How does a binder hold a surface where greasy side chains lie among charged ones? It must cover the hydrocarbon while compensating any polar group it takes out of water. That is the problem posed by this site on the putative pre-16S rRNA nuclease of Caldanaerobacter subterraneus subsp. tengcongensis.

Target sequence: MRVLGLDVGDKTIGVAISDVSSTIAQGITTIRRKSFVEDVKAIEEIVKKYSVEKVVVGLPKNMNGSIGPQGEKVIKFGEKLREVLRIPVVFWDERLTTLQAERFLIEGVDMSRGKRKKVIDKLAATIILQSYLDSQKNS

Our starting binder is a 112-residue nanobody: EVQLVESGGGLVQAGGSLRLSCVASGIIISRIYAAWYRQPPGNERDWVATIIGDHIIYADSVKGRFTVSRDNAKNTLYLQMNSLEPEDTATYYCWDNYHEIWGQGTLVTVSS

In silico complex, binder last:
């Protein structure tokens, strides 16, 4: 089963995908957000192209576990995405994933800030999806 | 086993009220990440509301009329529906995010 991972931000959506056995996540692209309709269409095209059977959306929470305004925006996006997609859409906790991605890049790669942001978004989506996949193996 | 069972649907006149129940088995309701959805006859599923722990978010179409609540002792989620209108006619489902399961649904019919 191929699983898609999304890191939904205000300006971009990081996209990762699993292998057919739902074992390993890999970042594939970053969508620059335009409108809900255009964003969903871009996601639907990826879902069709790779025969995706499930979508995992990172759920940003404050470190104390509460849902802030960004978390509410992401929840509404994912719930509206679930209305449109005929496949399961699930939320997954991402409290540490963006920090982890930044740490990899700062320590390992000399990049411009703009290029680093795009790479970080894909890495965050990969970390979210990989964390989800790992949790399913132990359940 | 993990299950969600909805109940409380029925026929009600416009302006009336109903309370739907979603009884959970194998899920700790105080930690639930769940949503209420509804499917009008011949149409797609529409999001109604989401509960994550104590945080509740409503779709604009139901805000102010519908209220989600939880009874931890009965391991049950509720959807209190007030000021019902014919466009609220649908089969109502609860969904659990982490177990990725739907209930079987309960039909609500609102007559004009």

All structures and binding effects here come from computation, not measurement. Numbering is sequential along each chain, not by antibody convention.

The binder's CDR2 and framework face a target helix carrying E72, I75, K76, E79, R82 and E83. CDR1 and CDR3 reach the target's strands around L59, V90 and F91. Each round modifies the best design so far, initially this one.

## Round 1

Does I57F/E100P weaken the interaction?

Result: Yes, the predicted interaction weakens. In CDR2, F57 trades target K76 for I67, and binder H55 loses its hydrogen bond to target E72. In CDR3, P100 gives up a salt bridge to target K54 and a hydrogen bond to Y132, resting against P88 and V90. Either substitution could be responsible.

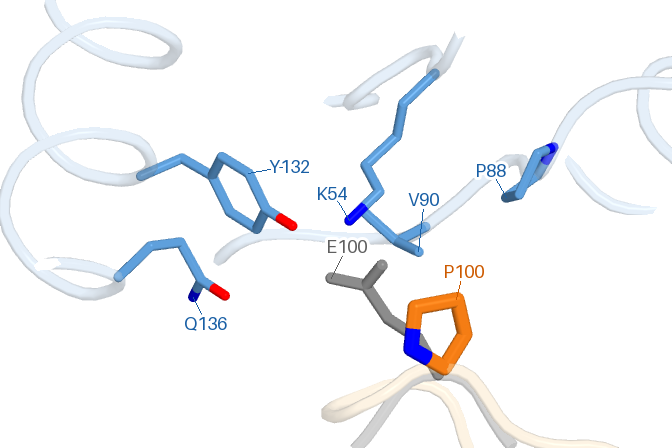
E100P near target K54, P88, V90 and Y132, with the old side chain gray, the new one orange and target residues blue. In every panel, a dashed line is a polar contact in that particular model; the text goes by what most predictions agree on, which may be fewer bonds.

## Round 2

How would you characterise binding after T50N/I52M/Y98W?

Result: Severely impaired, by prediction. Originally, CDR2's T50 and I52 touch target I75, T50 hydrogen-bonds to target E79, and CDR3's Y98 meets target W92. The variant cannot be placed reliably, so we cannot read its new contacts.

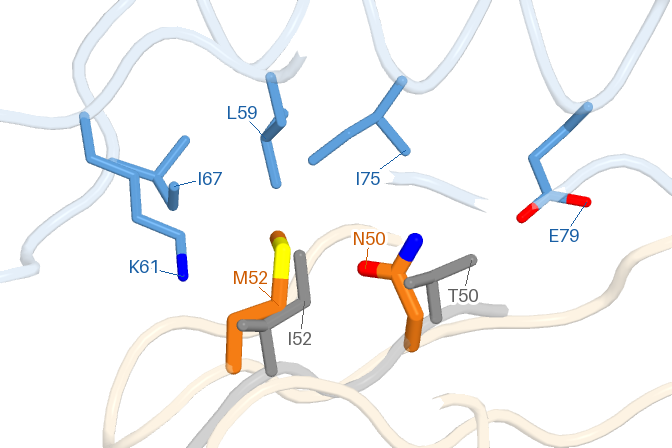
T50N/I52M with target L59, I67, I75 and E79.

## Round 3

Is there any binding benefit from Y33E/T50V?

Result: None; it is a large predicted liability, and no dependable complex emerges. Glutamate puts charge where CDR1's Y33 covers the hydrophobic target residues L59 and F91. Valine keeps threonine's shape but lacks the hydroxyl for target E79. Both are plausible costs.

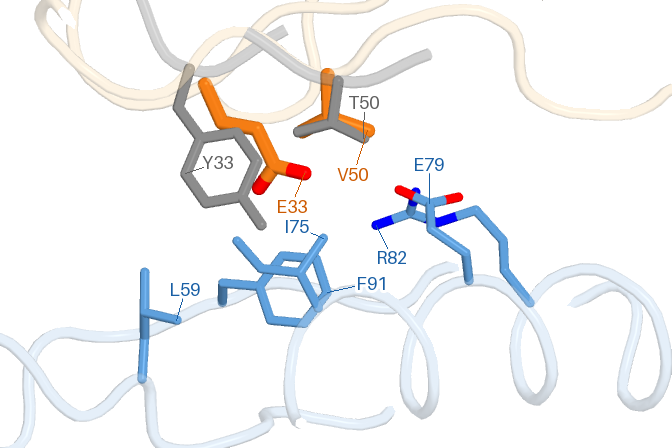
Y33E/T50V with target L59, I75, E79 and F91.

## Round 4

Does T50I alone compromise binding?

Result: Yes, modelled binding is badly compromised, and the binder's placement becomes uncertain. Threonine offers a methyl group to target I75 and a hydroxyl to target E79. Isoleucine is bulkier and wholly nonpolar, so it probably crowds that carboxylate while denying it a partner.

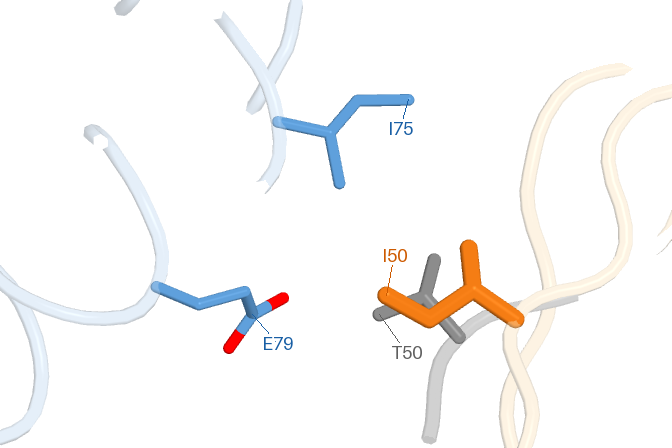
T50I with target I75 and E79.

## Round 5

Is binding lost with A35P/T50L?

Result: Yes, computed binding declines steeply, leaving no trustworthy arrangement. Leucine also cannot hydrogen-bond to target E79. CDR1's A35 only grazes that residue, though proline might distort the binder's backbone.

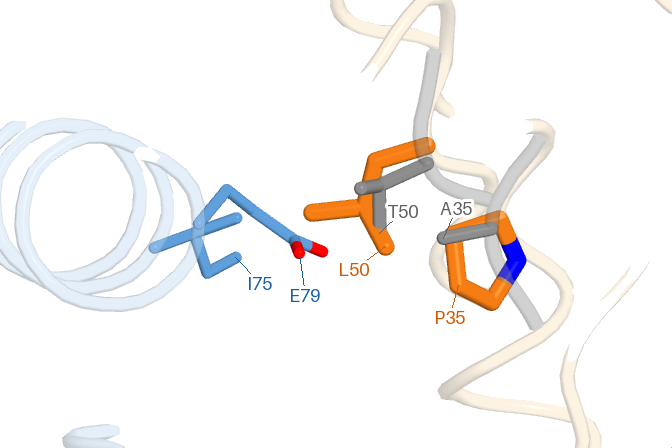
A35P/T50L laid onto the earlier design's pose, with target I75 and E79.

## Round 6

Does binding rise after E100A?

Result: Yes, predicted binding rises, and E100A is carried forward. Alanine surrenders the salt bridge to target K54 and the hydrogen bond to Y132, and merely brushes target P88 and V90. The contacts do not explain the gain; perhaps glutamate's bonds fail to repay the cost of shedding water. Losing those bonds is therefore unlikely to explain round 1 by itself.

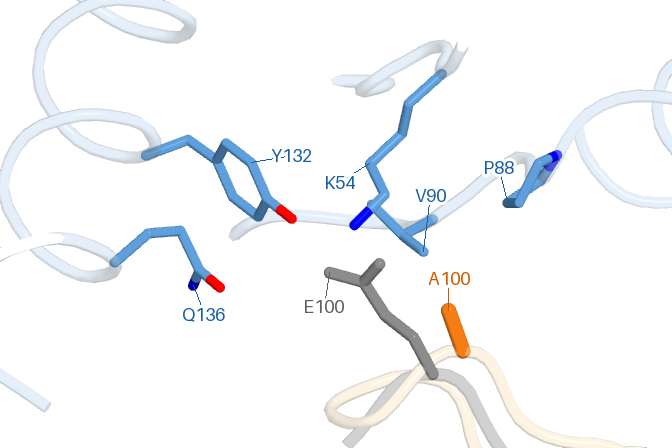
E100A with target K54, P88, V90 and Y132.

## Round 7

Does T50M weaken the interaction?

Result: Yes, it greatly weakens the modelled interaction, and no clear binding geometry remains. Methionine is flexible, but it is long and has no hydroxyl for target E79. Flexibility apparently cannot replace threonine's small, polar fit.

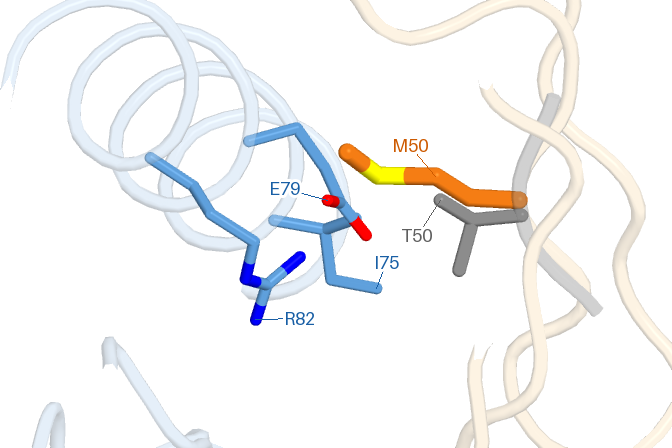
T50M laid onto the earlier design's pose, with target I75, E79 and R82.

## Round 8

What is the binding outcome of I52V/I57V?

Result: Predicted binding is essentially unchanged, and the pair is not kept. Each CDR2 side chain loses one carbon. V52 shifts from target I75 to I67, while V57 still reaches target E72, I75 and K76. Modest trimming seems tolerable here.

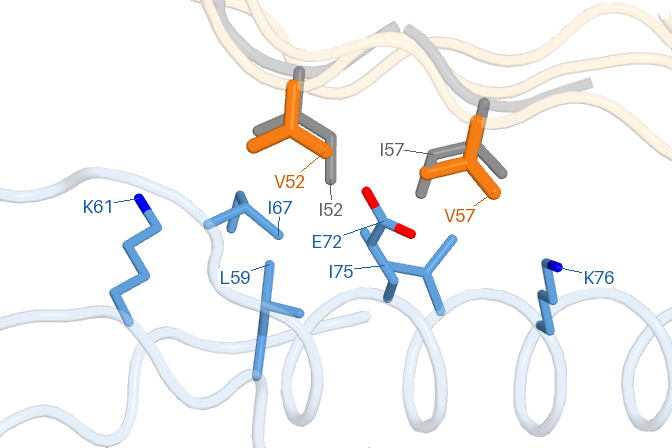
I52V/I57V with target I67, E72, I75 and K76.

## Round 9

Does Y33I bring any binding benefit?

Result: No predicted benefit and no harm, so Y33 stays. Isoleucine retains target F91 but releases target L59, which binder I52 picks up. An aliphatic side chain appears able to stand in for the ring.

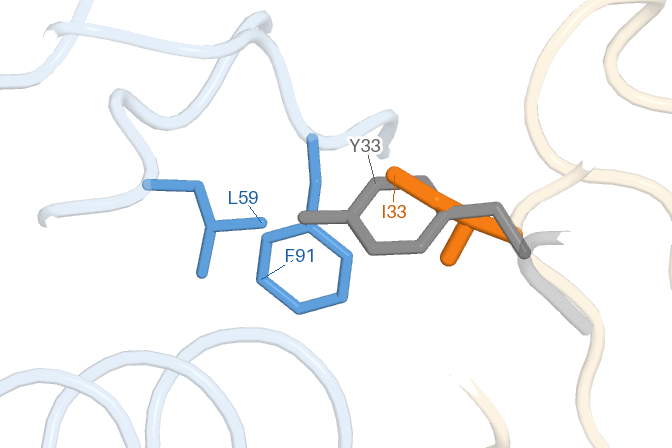
Y33I with target L59 and F91.

## Round 10

Would you expect T50L/H55R/I57E to compromise binding?

Result: Computed binding is severely compromised, with no reliable structure to inspect. Leucine removes the hydroxyl serving target E79, arginine replaces the histidine bonded to target E72, and glutamate brings like charge toward E72. The change at binder position 50 might suffice, but the effects are inseparable.

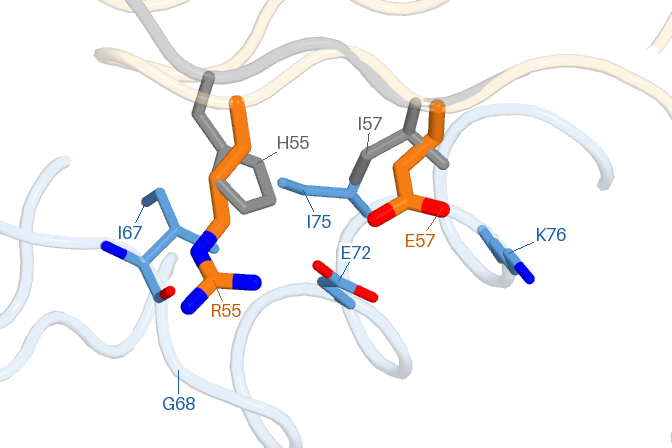
H55R/I57E laid onto the earlier design's pose, with target I67, E72, I75 and K76.

## Round 11

Is binding lost with T50G/I52P/H55F?

Result: Yes, expected binding drops sharply, and the complex is poorly defined. Glycine and phenylalanine cannot supply CDR2's side-chain hydrogen bonds to target E79 and E72. Proline may also bend the binder's backbone beside target I75.

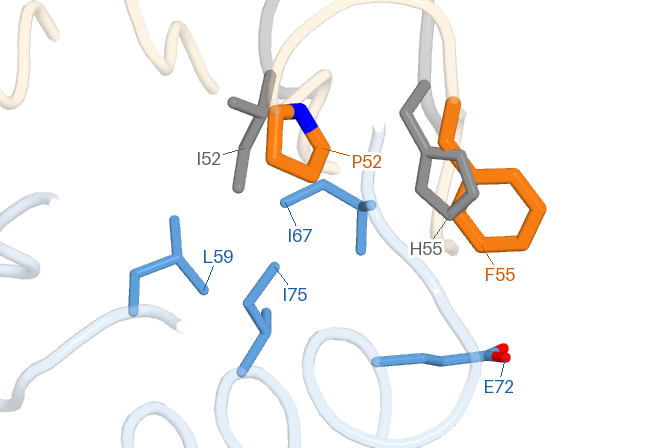
I52P/H55F with target L59, I67, E72 and I75.

## Round 12

Does binding rise after R31D/G53D?

Result: No, predicted binding stays flat, and neither substitution is retained. CDR1 position 31 has no persistent target contact before or after. In CDR2, D53 forms a salt bridge to target K61 where glycine had no steady partner. A new charge pair need not yield a net gain.

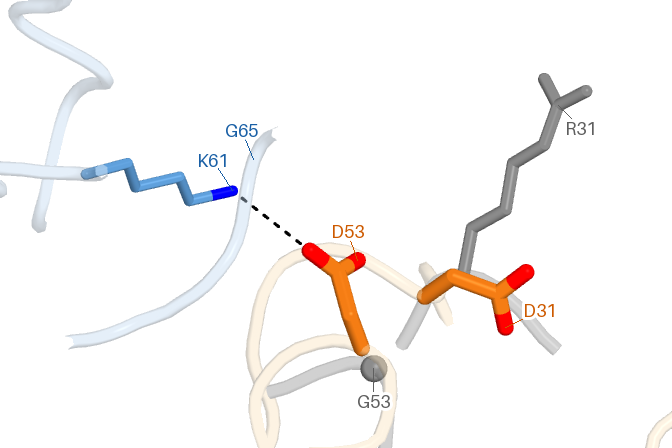
R31D/G53D with target K61 and G65.

## Round 13

Does Y33I/I52V weaken the interaction?

Result: No, the modelled interaction tightens, and both join E100A in the best design so far. I33 keeps target F91 and releases L59, while V52 leaves target I75 to cover L59 and I67. Binder T50 now also nestles against target E79. Neither substitution brought a gain in rounds 8 or 9, suggesting that the two smaller side chains fit this hydrophobic patch best together.

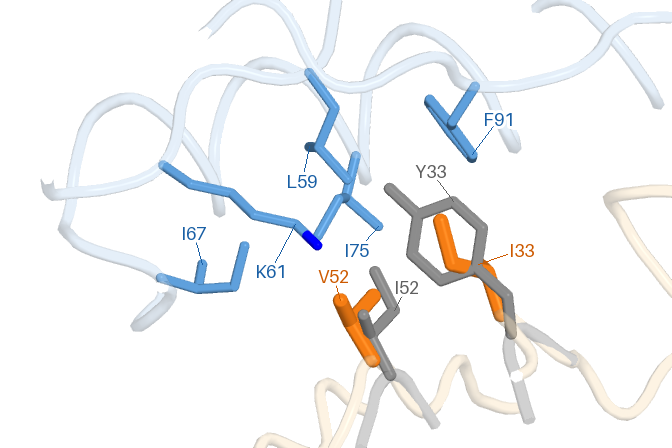
Y33I/I52V with target L59, I67, I75 and F91.

## Round 14

How would you describe binding with I57Y/W95Y?

Result: Impaired, in the prediction. Y57 loses target K76, and binder H55 disengages from target E72. CDR3's Y95 still lies against target R82, which gains a hydrogen bond from binder N97. Round 1 shows the same H55 disruption, so a ring at 57 may displace its neighbour, though neither round isolates it.

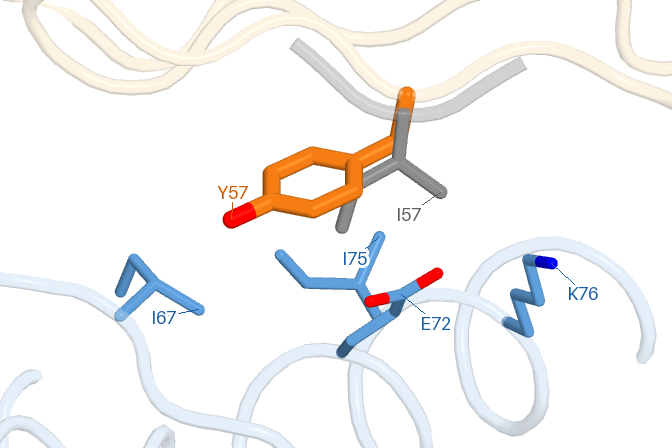
I57Y with target I67, E72, I75 and K76.

## Round 15

Any binding benefit from G53D/I56T/I57L?

Result: Yes, a predicted benefit, and all three CDR2 substitutions are kept. D53 adds the salt bridge to target K61, L57 preserves isoleucine's contacts with target E72, I75 and K76, and position 56 still has no lasting partner. Should we credit the bridge? It also forms in round 12 without a gain, so the credit stays with the trio.

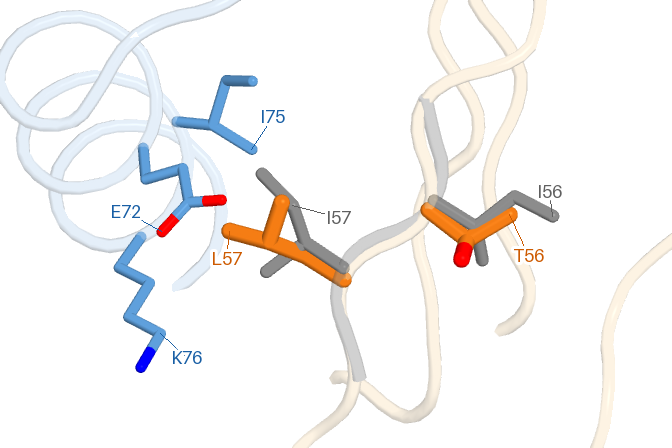
I56T/I57L with target E72, I75 and K76.

## Round 16

Does T50G/Y98W compromise binding?

Result: Yes, predicted binding suffers heavily, and the binder finds no convincing position. Glycine removes the side chain that touches target I75 and bonds to E79. Binder Y98 by now only skims target S139, making T50G the likelier cause, although tryptophan is never tested alone.

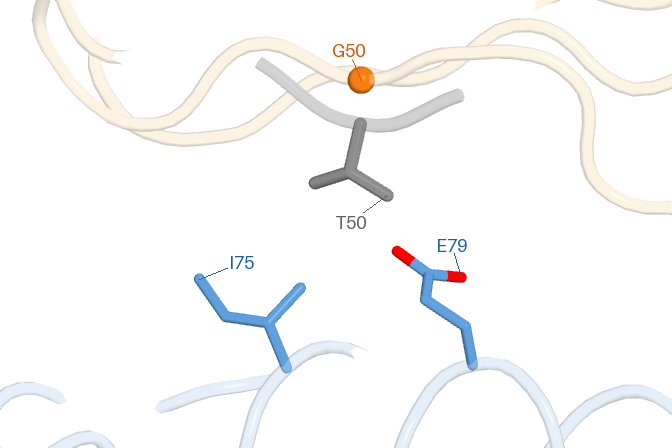
T50G with target I75 and E79.

## Round 17

Is binding lost with H55I/W95Y?

Result: Yes, computed binding declines greatly. I55 still touches target I67 and E72 but loses the hydrogen bond. Y95 releases target P88 while gaining hydrogen bonds to target R82 and the V89 backbone. Binder T50, V52 and W102 lose packing against target E79, L59 and R82, respectively. The new bonds apparently cannot offset these losses.

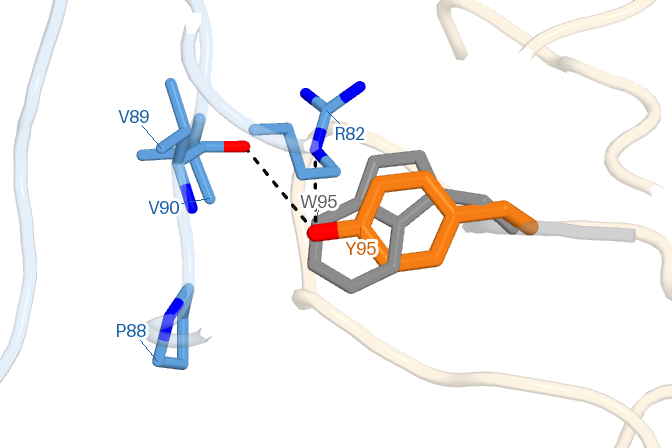
W95Y with target R82, P88, V89 and V90.

## What does this target want?

The best design overall carries Y33I/I52V/G53D/I56T/I57L/E100A. It is predicted to bind far better than the start, with a confidently modelled interface.

Final sequence: EVQLVESGGGLVQAGGSLRLSCVASGIIISRIIAAWYRQPPGNERDWVATIVDDHTLYADSVKGRFTVSRDNAKNTLYLQMNSLEPEDTATYYCWDNYHAIWGQGTLVTVSS

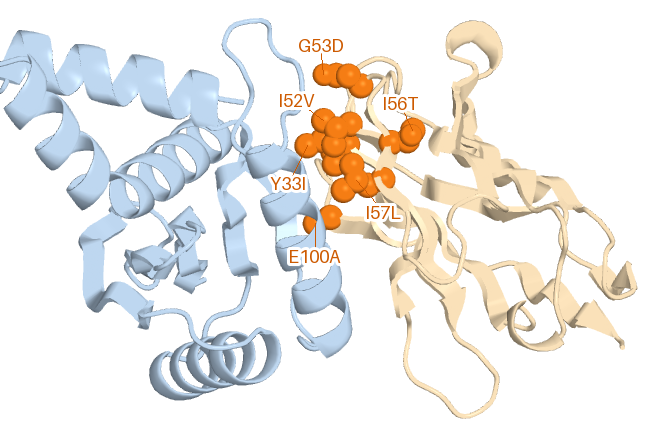
The final complex, with the target pale blue, the binder pale orange and side chains differing from the start as orange spheres.

Above all, the predictions favor threonine at binder position 50, serving both target I75 and E79. Every variant replacing it fares far worse, including the single substitutions to isoleucine and methionine. Nearby, framework Y37, W47 and W102 hold the target helix, though their importance goes untested.

They also favor aliphatic side chains at binder positions 33 and 52, fitted jointly over target F91, L59 and I67, and at 57 along the helix. The preferred design keeps H55 bonded to target E72, W95 against target R82 and N97 bonded to the target's F91 backbone. It accommodates aspartate at 53 beside target K61 and does better with alanine than glutamate at 100.

The predictions discourage replacing T50 and, less certainly because the substitutions come in groups, putting rings at 57 or replacing H55 or W95. They favor close packing around a few well-placed hydrogen bonds over simply adding polar contacts.